A Helical Minibinder on an Emticicia Beta-Barrel

The surface covered by this binder was a patch of beta strands and adjoining loops, rich in hydrophobic residues and glycine. It belongs to an outer membrane protein beta-barrel domain-containing protein from Emticicia, and the 71-residue binder lay against it with two helices.

The target sequence: MKKIITTAMLCFLSFLSIRSLQAQGFYNGPKTLNAGLFFGYGTGVGASFDARVHEYLSVGAMGAFTSQNYIGGTRSSVSLSARGAFHAGKLINQTMQTNNEDFDPYAGILVGLRAESYLQNQTKGLVGIFVGGRYYFQSKLGIYMELGAPYSSVGITYKF

The starting binder: DERALRILETMKQIPLTFRPRTRKIKAEVESMGEDSPAKAFTLEMLDMFLDNIAGMLEFIDWAQDFVRANQ

Co-folded model of the target and the binder:
């Protein structure tokens, strides 16, 4: 229990340090709320919130609830993580001499905790990678898809 | 409709492109060096990625079928 609390606090403090850098006048770009179907440790739902803090970088948080059926029971997982991503859209536009602002491709990493219930309740450390993209079919509303490990997802994105 | 199906087909090509490359990387990692915790962790991550690709492809297939059925 104390090790789990300590790990959660370290992840939380790391996330707060990222937020503190943002508060010190770093680039204040668009923010997105993403929600959809999640794959990883079963199938389920989840959401993420990401803030663009540089032309090429975003930081954010992600939560997911997934479950998987086994003989003898169901494994349920709940996770919470902090994440950072590199956004390639502006670089692609500059290289291809295009101005497509409706598509937002990115790749990144996440760190966090996952609580799982199968046979006994456990909390484990979580680290992952992902690549994804957002496509806006309206000024603030779009779809997103992410491929990664341990999580992939697809759903709706809202920019504000 | 036709626009939604084109978008879904484009989305589908991404996991389809990653799948064979990820399988090739996994095979290369399996043949590398001696067994180690780092190798085992890398193979586990690649397996999770492949599992998630499969789940995403099943979802996109379902979404395409839903759109076709409601044309």
């Amino acid at each position: 229990m104390k090790k789990i609390i300590t790990t959660a606090m370290l992840c939380f403090l790391s996330f707060l340090s990222i937020r503190s850098l943002q508060a010190q006048g770093f680039y204040n770009g668009p923010k997105t709320l993403n929600a959809g179907l999640f794959f990883g440790y079963g199938t389920g739902v989840g959401a993420s919130f990401d803030a663009r803090v540089h032309e090429y970088l975003s930081v954010g948080a992600m939560g997911a609830f997934t479950s998987q059926n086994y003989i003898g029971g169901t494994r349920s997982s709940v996770s919470l993580s902090a994440r950072g991503a590199f956004h390639a859209g502006k670089l692609i536009n500059q290289t291809m001499q295009t101005n497509n602002e409706d598509f937002d491709p990115y790749a990144g990493i996440l760190v966090g905790l996952r609580a799982e219930s199968y046979l006994q309740n456990q909390t484990k450390g979580l680290v992952g990678i992902f690549v994804g993209g957002r496509y806006y079919f309206q000024s603030k509303l779009g779809i997103y898809m992410e491929l990664g490990a341990p999580y992939s997802s697809v759903g709706i994105t809202y920019k504000f | 409709d036709e626009r939604a199906l084109r978008i879904l087909e484009t989305m589908k090509q991404i996991p389809l492109t990653f799948r064979p490359r990820t399988r090739k990387i996994k095979a290369e990692v399996e043949s590398m060096g001696e067994d180690s915790p780092a190798k085992a962790f890398t193979l586990e991550m690649l397996d999770m990625f492949l599992d998630n690709i499969a789940g995403m492809l099943e979802f996109i297939d379902w979404a395409q079928d839903f759109v076709r059925a409601n044309q």

All structures and binding effects described here were computed rather than measured. Each mutant was made from the incumbent, the best design up to that point, and compared with it.

1. M48Q replaced a methionine in the binder's second helix that rested against target loop residues Y41 and P150. After this replacement, the binder was predicted to bind tighter, and the mutant became the incumbent. Q48 lay against the target's G40 and P150, while binder N52 gained hydrogen bonds to the backbone of F39 and G40. A polar amide may have suited this stretch of accessible backbone.

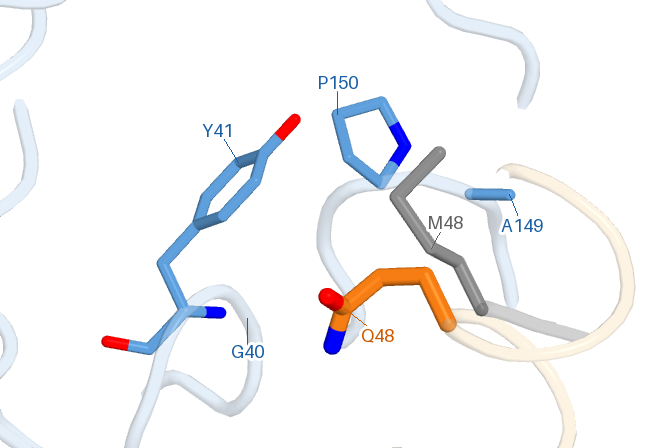
M48Q, with the old side chain gray, the new one orange, and target G40, Y41, A149 and P150 blue. Each close-up shows one of several predicted models, with close polar atoms joined by dashes; the text follows the consensus of the predictions, so the two can differ.

2. P15L+F49N changed a residue in each helix. Both had touched target L147, and F49 also covered G148. The mutant was predicted to underperform the incumbent badly, and no reliable bound arrangement emerged. Asparagine may have been too short and polar to cover the strand, though P15L could also have contributed.

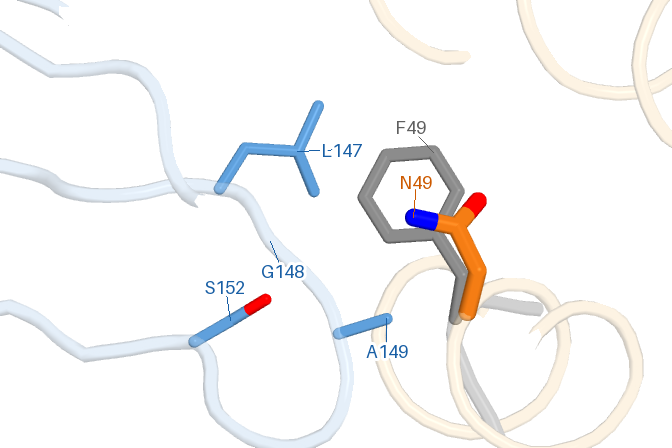
F49N beside target L147, G148, A149 and S152.

3. G55L+F59S altered a glycine that grazed target F39 and a phenylalanine that sat on L37 and V154. Once both were in the sequence, predicted affinity was far lower, with no dependable placement on the target. Serine probably left a hydrophobic patch uncovered, and leucine may have crowded the helix.

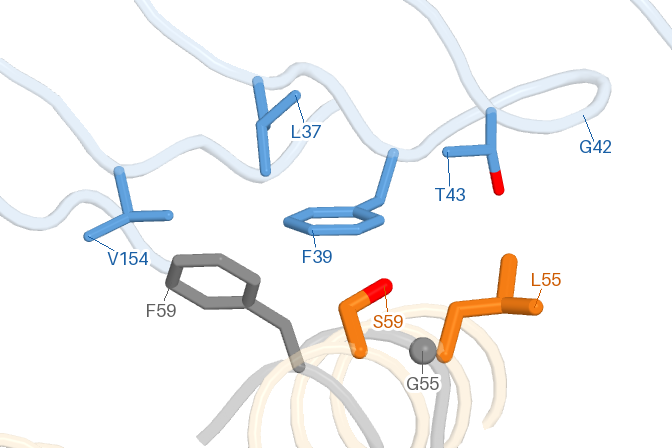
G55L+F59S near target L37, F39, G42, T43 and V154.

4. P20T+L46A involved one residue from each helix, neither in lasting contact with the target. With this pair, the modelled binder appeared to bind much less tightly, and its position became uncertain. Interface contacts did not explain this; the binder's own packing may have suffered.

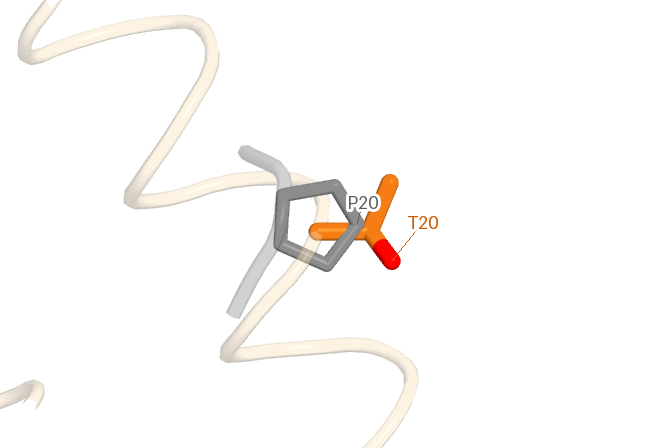
P20T, with no target residue near enough to draw.

5. Q48V+M56L replaced the glutamine beside target G40 and P150 and a methionine spanning F39, M145, L147, S153 and V154. The computed outcome was a large loss of binding, without a trustworthy complex. Valine cannot hydrogen-bond through its side chain, and branched leucine lacks methionine's flexible reach. Either could have mattered.

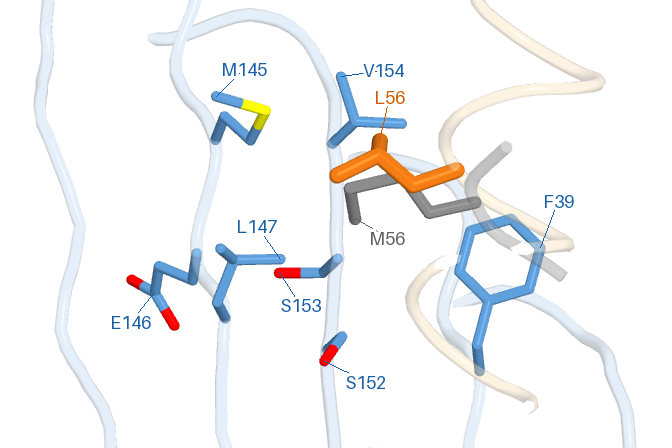
M56L among target F39, M145, E146, L147, S152, S153 and V154.

6. F49L+N52F changed the ring over target L147 and G148, along with an asparagine hydrogen-bonded to S152 and the backbone of F39, G40, G148 and P150. After these replacements, the binder was predicted to bind far more loosely and could not be placed with confidence. Phenylalanine at 52 could make none of those side-chain bonds and was plausibly too bulky, although its effect was not separated from that of F49L.

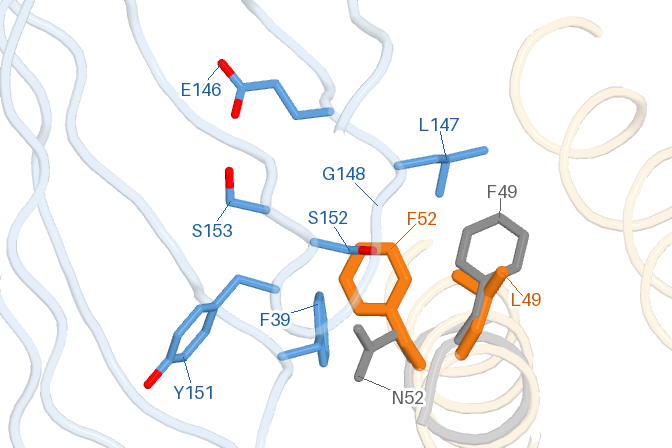
F49L+N52F laid onto the earlier design's pose, with target F39, E146, L147, G148, Y151, S152 and S153.

7. I14L+P15I changed neighbors in the first helix, where I14 touched target M145 and L147, and P15 touched L147. In the prediction, this mutant underperformed the incumbent. I15 reached both target residues, but L14 only brushed M145, and binder M56 lost S153. The extra bulk at 15 may have displaced nearby contacts.

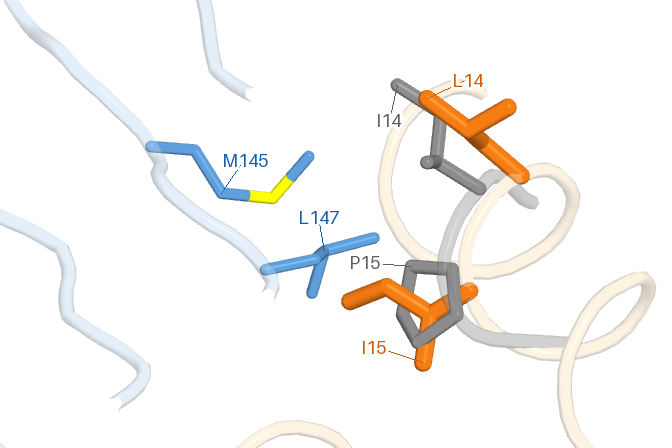
I14L+P15I against target M145 and L147.

8. P15A+N52S replaced the proline on target L147 and the asparagine bonded to S152 and the surrounding backbone. Once these were in place, predicted affinity was higher, and both were carried forward. A15 still touched L147. S52 kept hydrogen bonds to S152 and the G148 backbone, gave up the others, and met Y151. Binder M11 gained V154 and M45 moved from P150 to G128 and I129, while I14 lost M145. Smaller side chains perhaps let the helices settle differently, and alanine favors a helix more than proline does, but neither replacement was tested alone.

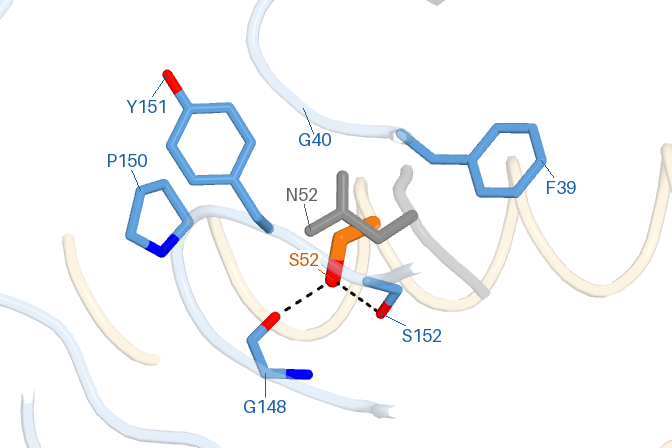
N52S with target F39, G40, G148, P150, Y151 and S152.

9. Q48M+F49M put methionines in place of the glutamine, now hydrogen-bonded to target Y41 and touching A149 and P150, and the phenylalanine on L147 and G148. With both, the modelled binder appeared to bind far less tightly, and no convincing pose was found. Methionine at 48 could not preserve the bond to Y41, one possible contributor.

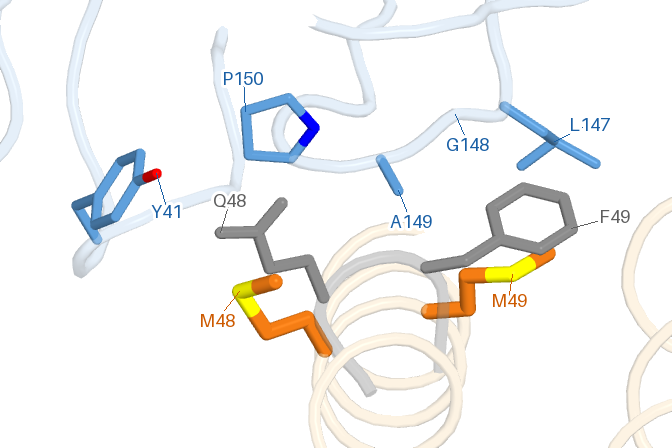
Q48M+F49M near target Y41, L147, G148, A149 and P150.

10. F49H+F59Y made two rings more polar, one over target L147 and G148, the other over L37, F39 and V154. The predicted outcome was a large loss of binding. Both rings kept their partners, and H49 added A149 and a hydrogen bond to the G148 backbone, though binder A15 lost L147 and Q48 lost A149. Burying polar groups may have cost more than the new bond returned.

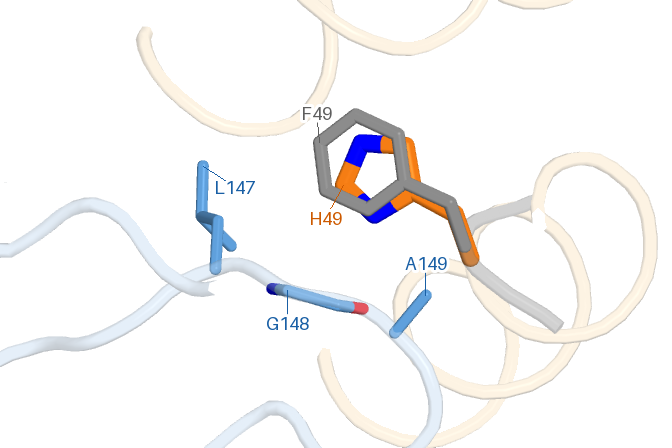
F49H over target L147, G148 and A149.

11. M11F+F59Y changed the first-helix methionine on target M145 and V154, together with the phenylalanine on L37, F39 and V154. After these replacements, the binder was expected to bind more loosely. F11 kept the methionine's partners, and binder I7 and I14 picked up I143 and M145 respectively, but Y59 lost V154. The hydroxyl may have fitted poorly, or F11 may have competed for space.

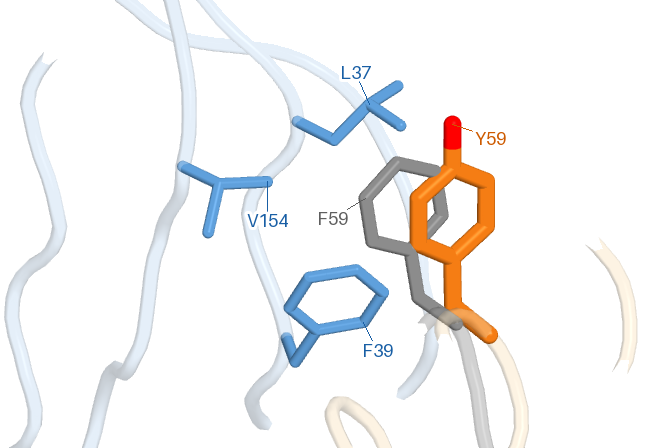
F59Y beside target L37, F39 and V154.

12. F59D+I60H replaced that same phenylalanine and an isoleucine at the fringe of target M145. The mutant was computed to fall far short of the incumbent, with no credible binding geometry. A charged aspartate facing the hydrophobic L37, F39 and V154 was the likelier culprit.

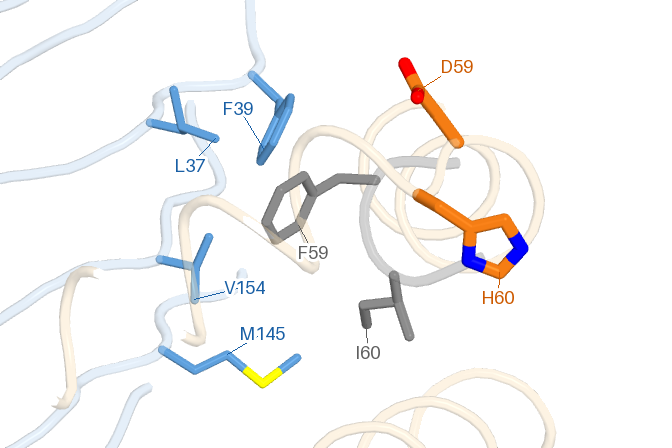
F59D+I60H laid onto the earlier design's pose, with target L37, F39, M145 and V154.

13. I60S changed only the isoleucine that skimmed target M145. Once serine was there, predicted affinity was lower. S60 made no persistent target contact, although binder I7 gained I143 and I14 gained M145. So light a contact hardly explained the decline; isoleucine may also have supported the binder's fold.

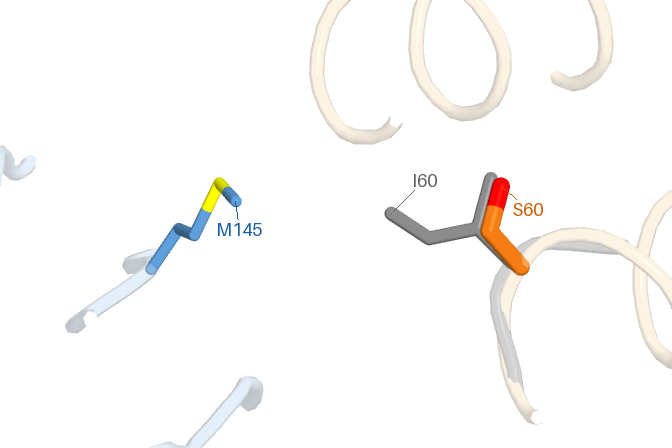
I60S next to target M145.

14. M11F+S52L replaced the methionine on target M145 and V154 and the serine bonded to G148 and S152. With this pair, the modelled binder appeared to bind much less tightly and had no well-defined pose. F11 had been compatible with a pose in mutant 11, so suspicion fell on L52, which, like the earlier phenylalanine, brought nonpolar bulk to a hydrogen-bonding site.

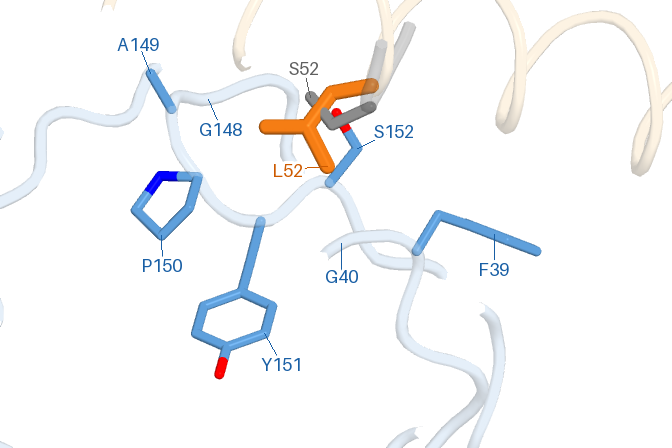
S52L laid onto the earlier design's pose, with target F39, G40, G148, A149, P150, Y151 and S152.

15. F59M exchanged the ring on target L37, F39 and V154 for a flexible hydrophobic chain. The computed outcome was a loss of binding. M59 retained only F39, and binder M56 lost V154, though I14 regained M145. Hydrophobicity alone seemed insufficient without the ring's breadth.

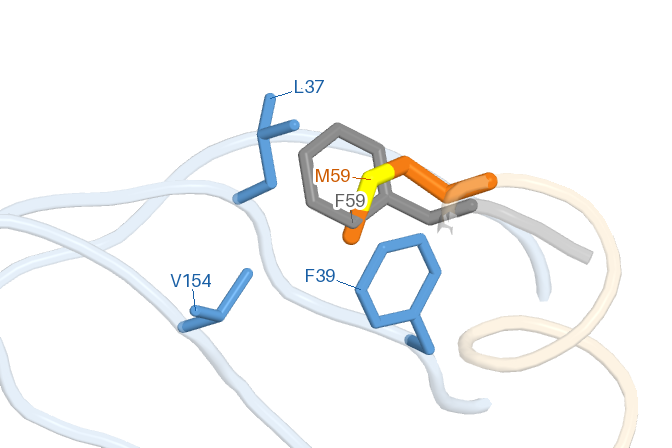
F59M with target L37, F39 and V154.

16. D1S+F49M changed the binder's first residue, which had no regular target partner, and the phenylalanine on target L147 and G148. After these replacements, the binder was predicted to bind tighter, and this mutant became the incumbent. S1 stayed clear of the interface, while M49 kept G148 and traded L147 for I129 and A149. Its flexible reach across the strands was the probable benefit, though D1S was not tested separately. The contrast with mutant 9 suggested that Q48M had caused the trouble there.

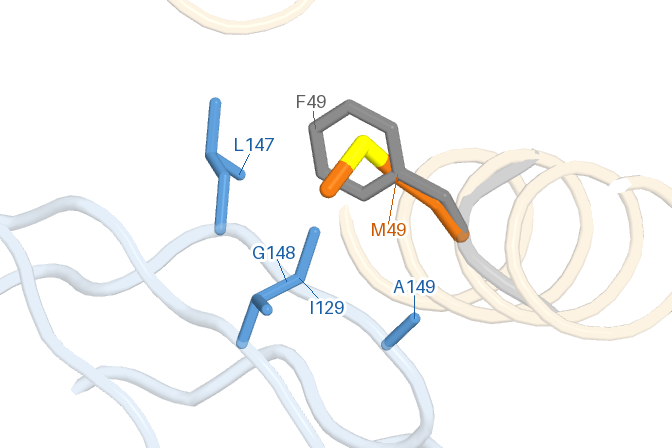
F49M against target I129, L147, G148 and A149.

17. P20T+E58D changed a residue in each helix, neither consistently touching the target. The mutant was predicted to perform like the incumbent, which stayed in place. Neither new side chain formed a stable target contact. Since P20T was tolerated here, L46A became the likelier cause of the loss in mutant 4.

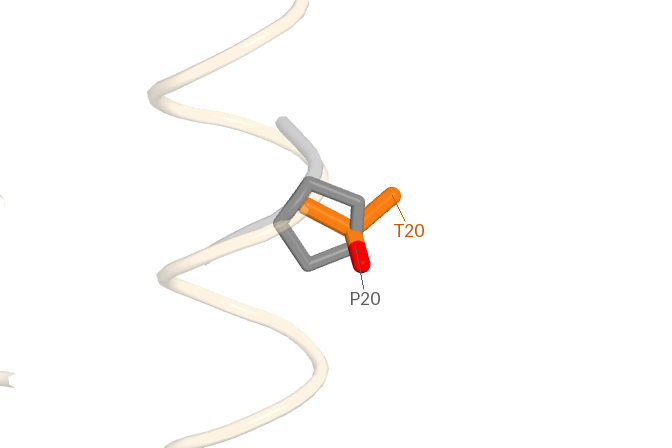
P20T, with no target residue within drawing distance.

The best design overall was mutant 16, carrying D1S+P15A+M48Q+F49M+N52S. It was predicted to bind far better than the starting binder, with a confidently modelled interface.

Its sequence: SERALRILETMKQIALTFRPRTRKIKAEVESMGEDSPAKAFTLEMLDQMLDSIAGMLEFIDWAQDFVRANQ

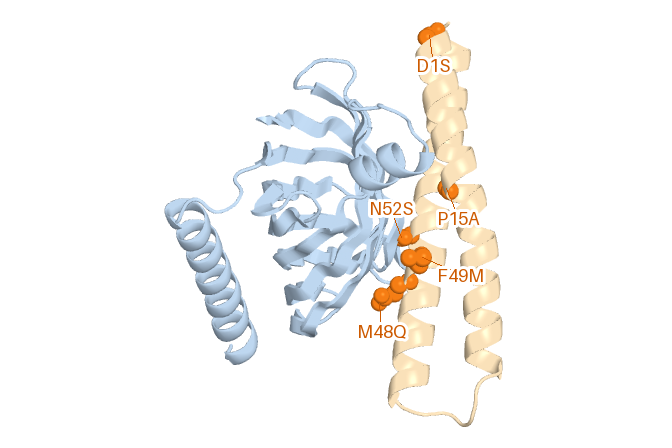
The final complex, with the target pale blue, the binder pale orange, and side chains that differ from the start as orange spheres.

On this target, the predictions favored broad hydrophobic coverage around well-placed polar side chains. The binder's second helix carried most of the interface, with flexible methionines at 45, 49 and 56 lying across the strands and F41 touching target V127. Phenylalanine was preferred at 59, over target L37, F39 and V154. Near the loops, the favored residues were glutamine at 48, bonded to target Y41, and a small serine at 52, bonded to S152 and the G148 backbone. The first helix added M11, a compact A15 and F18 along target M145, V154, L147 and V131.

The predictions argued against nonpolar replacements at binder positions 48 and 52, polar ones at 49, larger side chains at 15, and giving up F59, although most of that evidence came from paired replacements. They also favored keeping I60 and probably L46, despite their making little or no contact with the target.